Mutating an antibody Fv against a mannose-6-phosphate isomerase-like protein

The target was a mannose-6-phosphate isomerase-like protein (cupin superfamily) from Enterobacterales: MNTGSLAKIALELPEVWQSLILGKVGGANIKLIKMGGPGIPDESHADFDELLVVIEGEMALIVDGQAVILKAGDFYLIPKGASHRVPPGSHGTLLLIDRA

The starting Fv, numbered sequentially along each chain: VH: EVKLEESGGGLVQPGGSMKLSCATSGFTFSNHDMDWVRQSPEKGLEWVAEINIKAVNYATYYAESVKGRFTISRDDSKRRVYLQMNTLRAEDTGIYYCTGVSSKSFSLLYWGQGTLVTVSA VL: DVVMTQTPLSLPVSLGNQASISCRSSQSLLMIYGTNLLHWYLQKPGQSPKLLIYKASDRASGVPDRFSGSGSGTDFTLKISRVEAEDLGVYFCSQALHLPITFGSGTKLEIK

This is the structural model for those sequences.
Amino acid sequence: MNTGSLAKIALELPEVWQSLILGKVGGANIKLIKMGGPGIPDESHADFDELLVVIEGEMALIVDGQAVILKAGDFYLIPKGASHRVPPGSHGTLLLIDRA
Amino acid sequence: EVKLEESGGGLVQPGGSMKLSCATSGFTFSNHDMDWVRQSPEKGLEWVAEINIKAVNYATYYAESVKGRFTISRDDSKRRVYLQMNTLRAEDTGIYYCTGVSSKSFSLLYWGQGTLVTVSA
Amino acid sequence: DVVMTQTPLSLPVSLGNQASISCRSSQSLLMIYGTNLLHWYLQKPGQSPKLLIYKASDRASGVPDRFSGSGSGTDFTLKISRVEAEDLGVYFCSQALHLPITFGSGTKLEIK
Repeated sequence: MNTGSLAKIALELPEVWQSLILGKVGGANIKLIKMGGPGIPDESHADFDELLVVIEGEMALIVDGQAVILKAGDFYLIPKGASHRVPPGSHGTLLLIDRA
Repeated sequence: EVKLEESGGGLVQPGGSMKLSCATSGFTFSNHDMDWVRQSPEKGLEWVAEINIKAVNYATYYAESVKGRFTISRDDSKRRVYLQMNTLRAEDTGIYYCTGVSSKSFSLLYWGQGTLVTVSA
Repeated sequence: DVVMTQTPLSLPVSLGNQASISCRSSQSLLMIYGTNLLHWYLQKPGQSPKLLIYKASDRASGVPDRFSGSGSGTDFTLKISRVEAEDLGVYFCSQALHLPITFGSGTKLEIK
């Protein structure tokens, strides 16, 4: 099926912070993630940018030490090389788009 | 040199109250979530509470067994974390450790020496 | 709550021999970017716990290379290639993907 509800699919994911690849478009991976728990420790990716889009709920995000709160409909484009983490308290549905 | 030093433990009767304090130095305190973890022979290591950094408004989280009875707080200017414990029960007996959380792994990177809390009649 | 199960609970070992400790979680600890939020702590006699291995396989600062961690998802192993007297104590695994943070019951490493 090439259609669906992102929020409904995310609710059925068995684990928080594990990505489901919905597909690829022009070499970009489209990933769906259920947010929750303590979040994600600091990460940095030298080779690619990441687009984060909050579909439902709220995401707390720290990028290069700068905190931001993303609500449903908000996005953040994390440039390659930037240090980022997700502190505890994030919940809902996250769409992640990256390219190798 | 990183140091975490807990204080304020001791003997207390059931239903009583106690406030633990943890003095820290040697790391950038304001950048770390801070946790209390307790240890008893019966239950082993048991996470008690966490307080987050200023960036997320010092949000707090509690183990179900202590929720409503314990309050974690922090003072970034003094580099201290506290645990107010009310309505104490025998099962709260144990060694209480102050811990600093690694932002890189969410491991408990820094540990104090612990302070003993004994809840007994 | 995520249940952490360690085996064995007691591990007698001769000095210089290898030791192996298993830790299993009731839920997968594998998250985005290939990261497992599984940590190992060592509590030496009379001391507080200290971080030994983080993210399943990374050694904490100052930890000798005779300690190695492996595994992914729900099944993890800590190995000590040549046990020394200073390695004796209780080893705990812990998960940090879900609140509450939970610990295994511990494995006591002792001289046979």

All structures and effects on binding were computed, and none has been tested experimentally.

The first candidate carried light-chain p.Tyr33His. Predicted binding was greatly diminished. In CDR-L1, the tyrosine had rested against target Glu43, His45 and Glu50 and hydrogen-bonded to Glu50. Histidine gave no reliable pose, perhaps because it was too short to make those contacts.

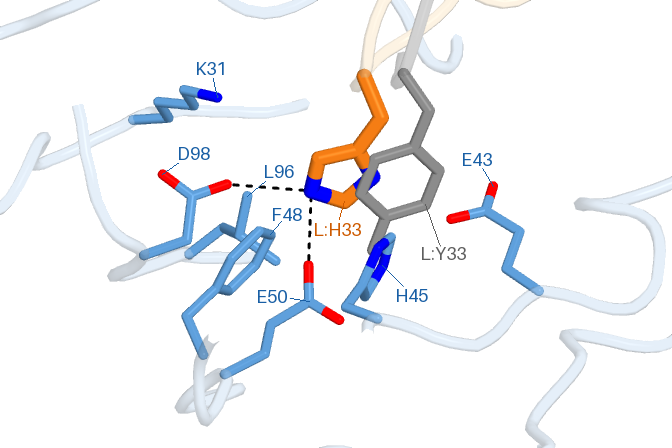
Light-chain p.Tyr33His near target Glu43, His45 and Glu50, with the old side chain gray, the new one orange and target residues blue. The close-ups each come from a single predicted structure, whose polar contacts are dashed; the discussion ignores those that don't recur across predictions.

Light-chain p.Leu97Tyr was computed to bind much more tightly, and became the parent. This CDR-L3 leucine had leaned on target Val16 and Trp17, whereas tyrosine hydrogen-bonded to the Val16 backbone. That polar anchor apparently outweighed the contacts lost, including one between light-chain Ser28 and the target Glu15 backbone.

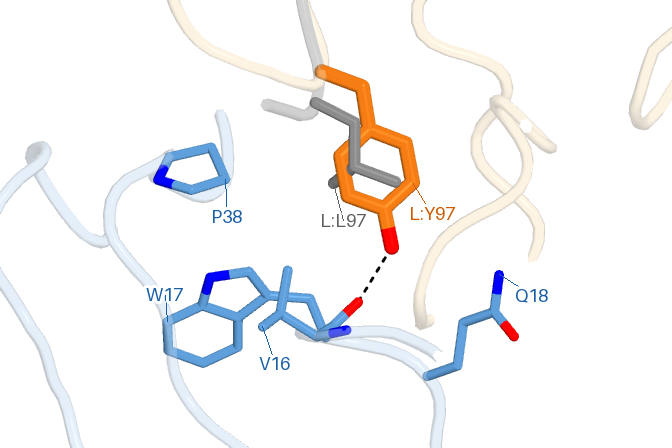
Light-chain p.Leu97Tyr near target Val16, Trp17 and Gln18.

With heavy-chain p.Ser103Arg installed, the Fv was predicted to be a far inferior binder. The CDR-H3 serine had hydrogen-bonded to target Asp42 and Arg85. Arginine yielded no trustworthy complex, possibly because its bulk and positive charge sat badly beside Arg85.

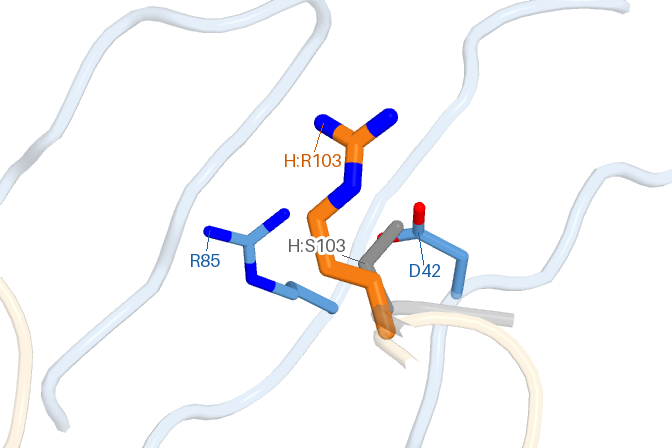
Heavy-chain p.Ser103Arg near target Asp42 and Arg85.

Next came heavy-chain p.Ser103Val + p.Phe106Ile with light-chain p.Tyr97Arg + p.His98Phe. Modeled affinity fell below the parent's. Heavy-chain Val103 kept the backbone bond to target Asp42 but lost serine's other hydrogen bonds, while Ile106 traded target Gly39 for Pro38. Light-chain Arg97 still bonded to the target Val16 backbone and added a salt bridge to Glu15; Phe98 hardly made contact. No single mutation could be blamed.

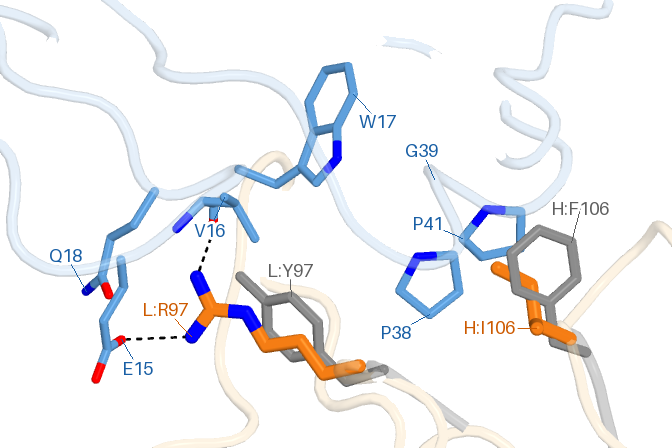
Heavy-chain p.Phe106Ile and light-chain p.Tyr97Arg near target Glu15, Val16, Pro38 and Pro41.

In the model, light-chain p.Leu99Trp left the Fv much better at binding, and it was carried forward. This CDR-L3 leucine had made no consistent contact in the parent. Tryptophan reached target Gly37, Pro38 and Pro88, where glycine and proline plausibly offered a good surface for a broad ring. Light-chain Tyr97 also gained packing on target Val16 and a hydrogen bond to Gln18.

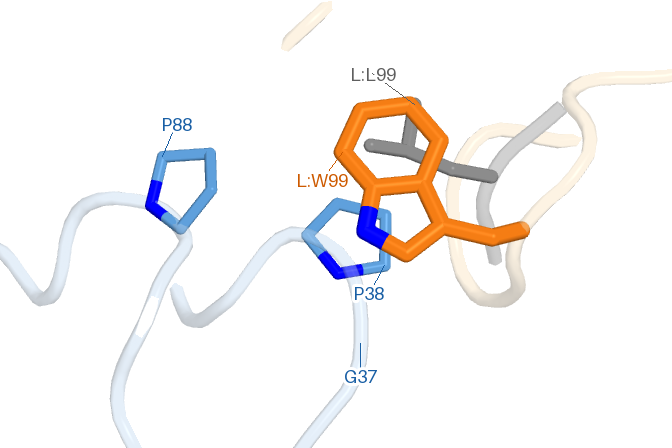
Light-chain p.Leu99Trp near target Gly37, Pro38 and Pro88.

Light-chain p.His98Tyr was predicted to be about neutral, so the parent stayed. Histidine had only grazed target Glu15 and Pro38, and tyrosine hydrogen-bonded to Glu15. An exposed hydrogen bond can be worth little because it competes with water.

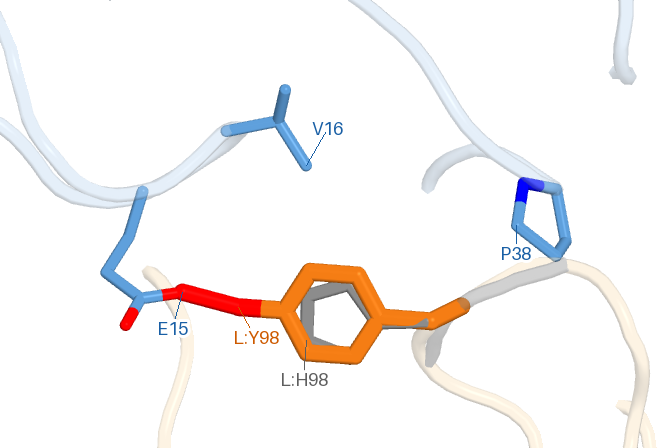
Light-chain p.His98Tyr near target Glu15, Val16 and Pro38.

The next candidate combined light-chain p.Leu30Val + p.Tyr33Phe + p.Thr35Ile + p.Tyr97Ile. Computed binding was sharply diminished. Val30 preserved the backbone bond to target Gln18, and Ile35 remained peripheral. Phe33 lost the bond to target Glu50 and packed only on His45, while Ile97 lost the bonds to target Val16 and Gln18. The missing tyrosine hydroxyls were plausible, though unseparated, causes.

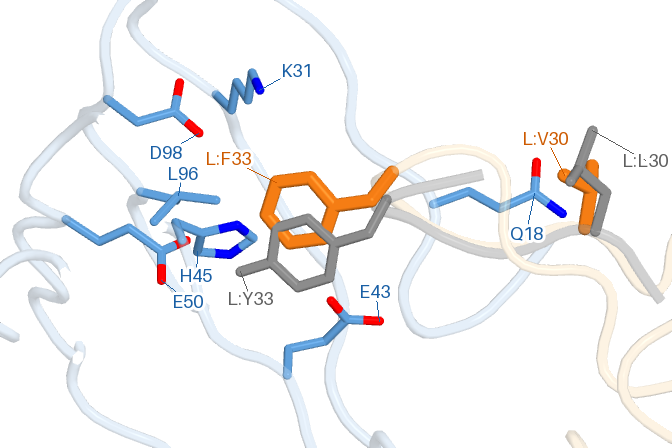
Light-chain p.Tyr33Phe + p.Leu30Val near target Gln18, Glu43, His45 and Glu50.

The calculation for light-chain p.Ile32Leu gave essentially unaltered binding, and it was not kept. Both residues paired backbone to backbone with target Trp17, a bond that needs no particular side chain. Leucine added packing on Trp17, and light-chain Tyr33 exchanged target Ile40 and Glu43 for Phe48 and Asp98, without net benefit.

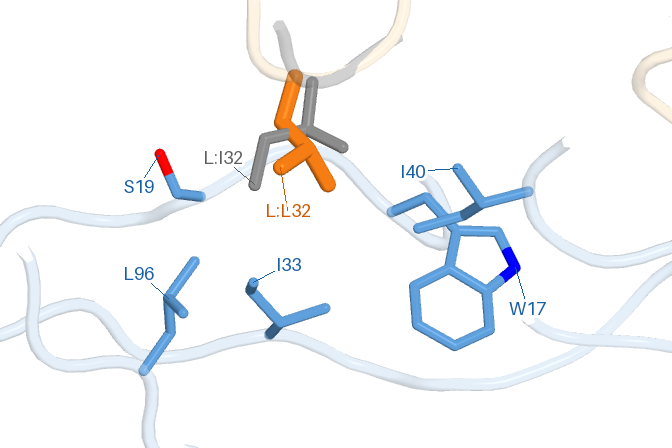
Light-chain p.Ile32Leu near target Trp17, Ser19 and Ile40.

With heavy-chain p.Ser103Phe + p.Lys104Arg and light-chain p.Ala96Leu + p.Tyr97Leu, the Fv was expected to be a much poorer binder. Heavy-chain Phe103 kept its backbone bond to target Asp42 but lost the side-chain one. Heavy-chain Arg104 and light-chain Leu96 stayed marginal. Light-chain Leu97 went back to packing on target Val16 and Trp17 without hydrogen bonds, undoing an earlier gain, which probably contributed.

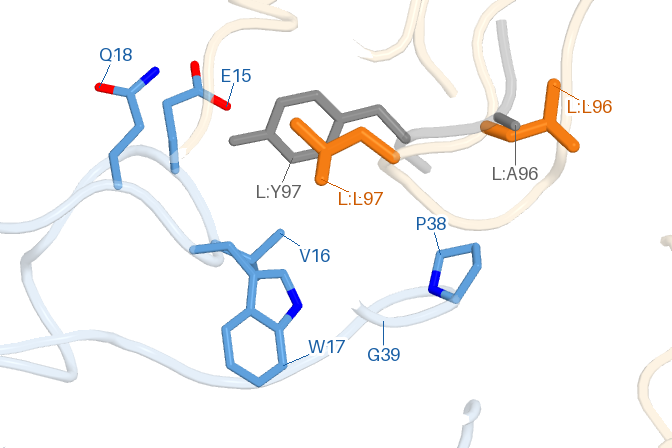
Light-chain p.Tyr97Leu + p.Ala96Leu near target Val16, Trp17, Gln18 and Pro38.

Then came heavy-chain p.Ile53Asn + p.Lys104Pro + p.Phe106Tyr with light-chain p.Tyr97Trp. Predicted affinity was drastically lowered. Heavy-chain Ile53 and Lys104 had been at the fringe, while Phe106 had covered target Pro38 through Pro41 and light-chain Tyr97 had held target Val16 and Gln18. Proline might have distorted CDR-H3, or tryptophan crowded its site, but no dependable pose emerged to settle it.

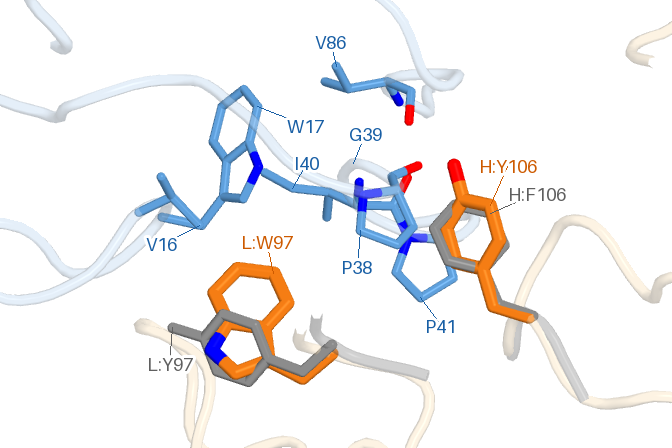
Heavy-chain p.Phe106Tyr and light-chain p.Tyr97Trp laid onto the parent's pose, near target Val16, Trp17 and Pro38 through Pro41.

As modeled, light-chain p.Thr35Ile left binding no better or worse, and the parent stood. This CDR-L1 threonine had brushed target Glu43, and isoleucine packed against it. A hydrophobic contact with a charged loop residue seemed to offer little.

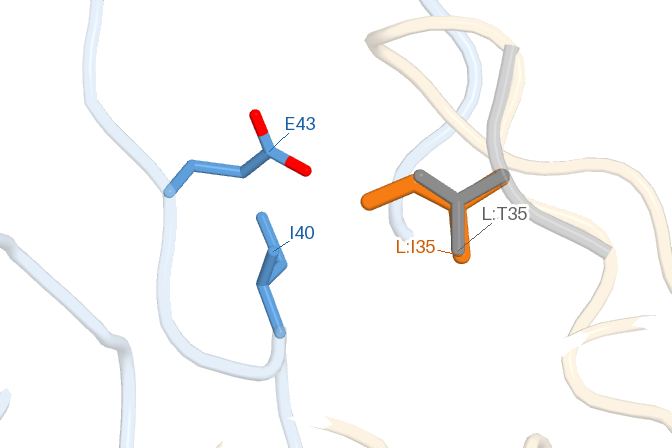
Light-chain p.Thr35Ile near target Ile40 and Glu43.

Light-chain p.Tyr97Ile alone was likely detrimental to binding in the prediction. The hydrogen bonds to target Val16 and Gln18 disappeared, leaving glancing contact with Val16, Gly37 and Pro38. As with leucine, a shorter nonpolar side chain apparently could not replace tyrosine. The drop was smaller than with the earlier combination containing it, hinting that light-chain Phe33 or Val30 had added harm.

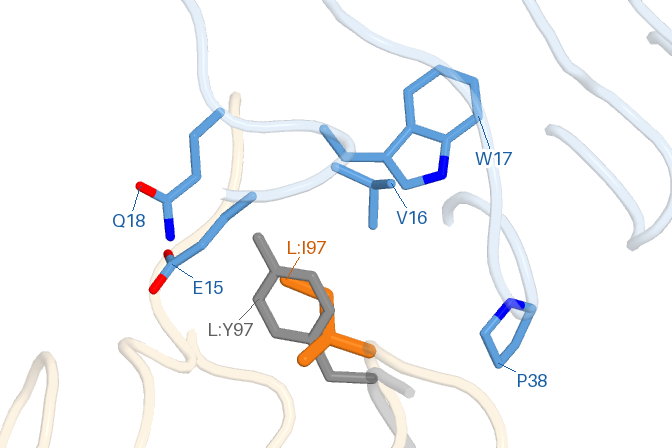
Light-chain p.Tyr97Ile near target Val16, Gln18 and Pro38.

Another candidate joined heavy-chain p.Asn31Gln + p.Asn52Val + p.Ser105Met with light-chain p.Tyr97Met. Predicted binding was diminished. Heavy-chain Gln31 and Met105 lost faint contacts with target Arg85 and Pro41, respectively, while Val52 stayed on target Pro88. Light-chain Met97 gave up tyrosine's hydrogen bonds, a likely contributor. A new salt bridge from heavy-chain Asp33 to target Arg85 did not compensate.

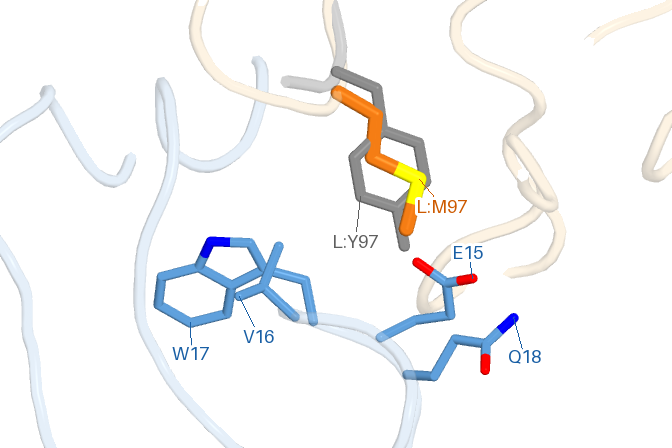
Light-chain p.Tyr97Met near target Glu15, Val16 and Gln18.

Computed binding for light-chain p.Leu37Phe was far weaker. Both side chains, in CDR-L1, packed on target Pro41. Elsewhere, heavy-chain Ser103 lost target Arg85, and light-chain Tyr33 and Tyr97 lost target Ile40 and Gln18, respectively, although packing on Trp17 increased. The larger ring may have displaced its neighbors, but the contacts only partly explained so large a drop.

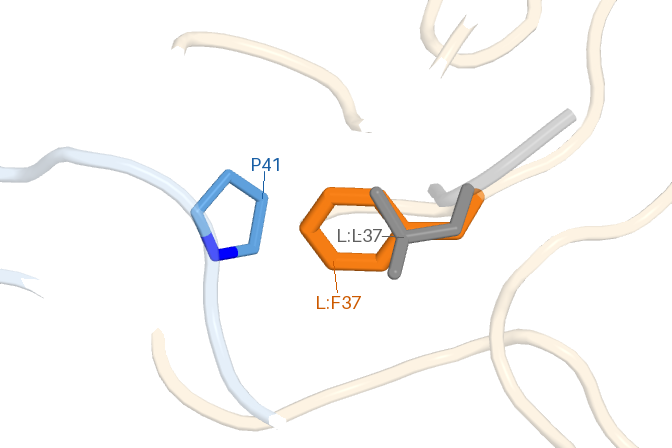
Light-chain p.Leu37Phe near target Pro41.

With heavy-chain p.Asn52Leu, the Fv was predicted to be an equivalent binder, and the parent was retained. This CDR-H2 position packed on target Pro88 as asparagine, valine or leucine, suggesting that the contact was undemanding about polarity.

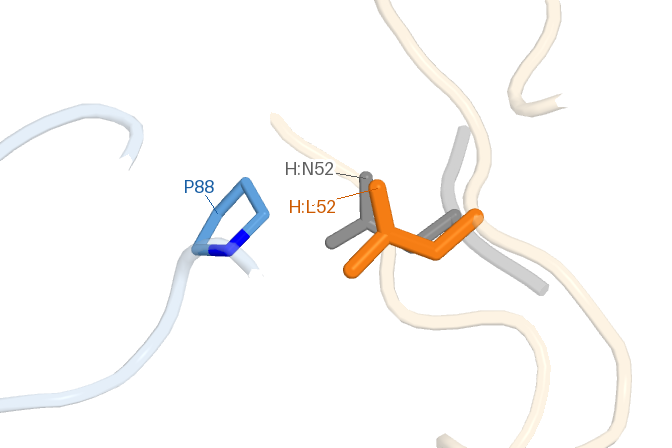
Heavy-chain p.Asn52Leu near target Pro88.

Next was heavy-chain p.Val56Ile + p.Phe106Tyr with light-chain p.Thr35Ile + p.His98Tyr. Modeled affinity was raised, making this the parent. Heavy-chain Tyr106 still covered target Pro38 through Pro41, but also packed on Arg85 and hydrogen-bonded to it and to the Ile40 and Val86 backbones. Heavy-chain Ile56 stayed on target Pro87, and Asp33 gained a salt bridge to target Arg85. Light-chain Ile35 and Tyr98 repeated their individually neutral contacts with target Glu43 and Glu15. The Tyr106 hydroxyl was an attractive explanation, but that mutation was never isolated and had also appeared in a much weaker combination.

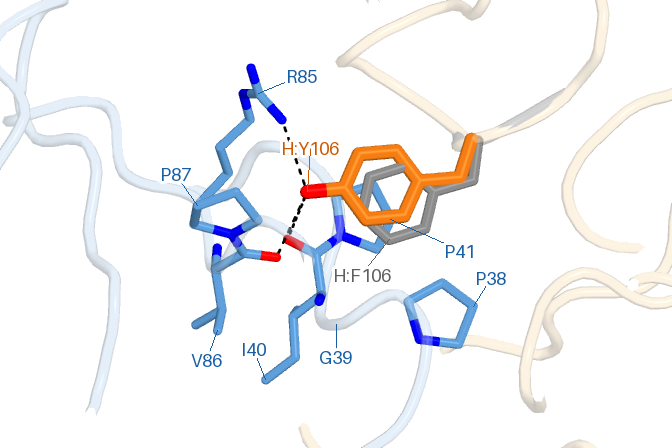
Heavy-chain p.Phe106Tyr near target Pro38 through Pro41, Arg85 and Val86.

In the model, light-chain p.Gln27Asn left binding about the same, and it was not adopted. Either amide, at the start of CDR-L1, only skimmed target Glu15, so shortening it presumably mattered little.

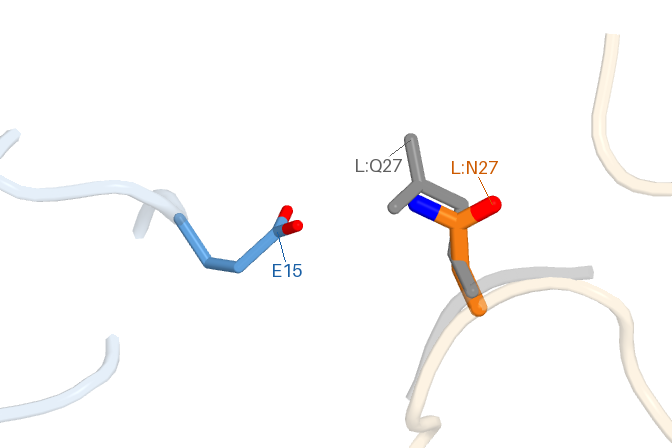
Light-chain p.Gln27Asn near target Glu15.

Light-chain p.Tyr33Ile was predicted to be detrimental to binding. Isoleucine retained target Ile40 and Glu43 but lost His45 and the Glu50 hydrogen bond, and extra packing by its neighbors did not make up for this. Together with histidine and phenylalanine, it suggested that the site needed both tyrosine's reach and its hydroxyl.

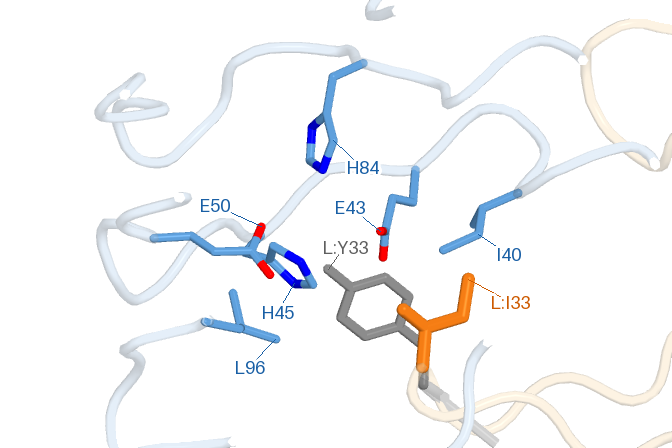
Light-chain p.Tyr33Ile near target Ile40, Glu43, His45 and Glu50.

The best design carried heavy-chain p.Val56Ile + p.Phe106Tyr and light-chain p.Thr35Ile + p.Leu97Tyr + p.His98Tyr + p.Leu99Trp. It had a confidently modeled interface and was predicted to bind far better than the start.

Its sequence: VH: EVKLEESGGGLVQPGGSMKLSCATSGFTFSNHDMDWVRQSPEKGLEWVAEINIKAINYATYYAESVKGRFTISRDDSKRRVYLQMNTLRAEDTGIYYCTGVSSKSYSLLYWGQGTLVTVSA VL: DVVMTQTPLSLPVSLGNQASISCRSSQSLLMIYGINLLHWYLQKPGQSPKLLIYKASDRASGVPDRFSGSGSGTDFTLKISRVEAEDLGVYFCSQAYYWPITFGSGTKLEIK

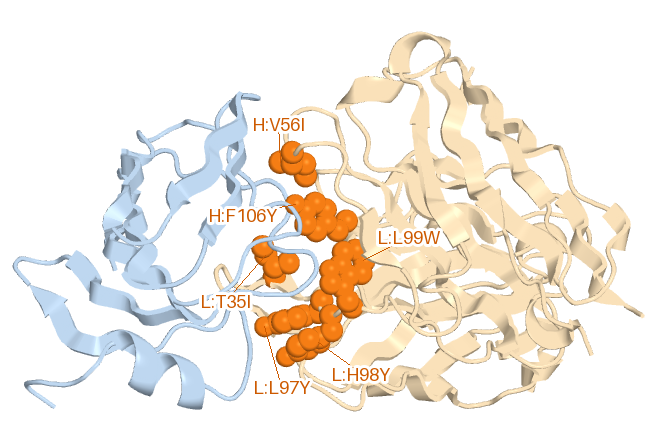
The final complex, with the target pale blue, the binder pale orange and side chains that differ from the start as orange spheres.

Overall, the predictions favored aromatic side chains that packed on the target's loops and, where partners were available, hydrogen-bonded too. On the light chain, that meant Tyr33 reaching target His45 and Glu50, Tyr97 bonding to the target Val16 backbone, and Trp99 covering target Gly37, Pro38 and Pro88. On the heavy chain, they favored a small polar Ser103 beside target Asp42 and Arg85 and, less certainly, Tyr106 along target Pro38 through Pro41. Light-chain positions 30 and 32 supplied backbone bonds to target Gln18 and Trp17, while light-chain 27, 32, 35 and 98 and heavy-chain 52 tolerated the single swaps tried. The predictions argued against replacing light-chain Tyr33 or Tyr97, enlarging light-chain Leu37 to phenylalanine against target Pro41, or placing arginine at heavy-chain 103.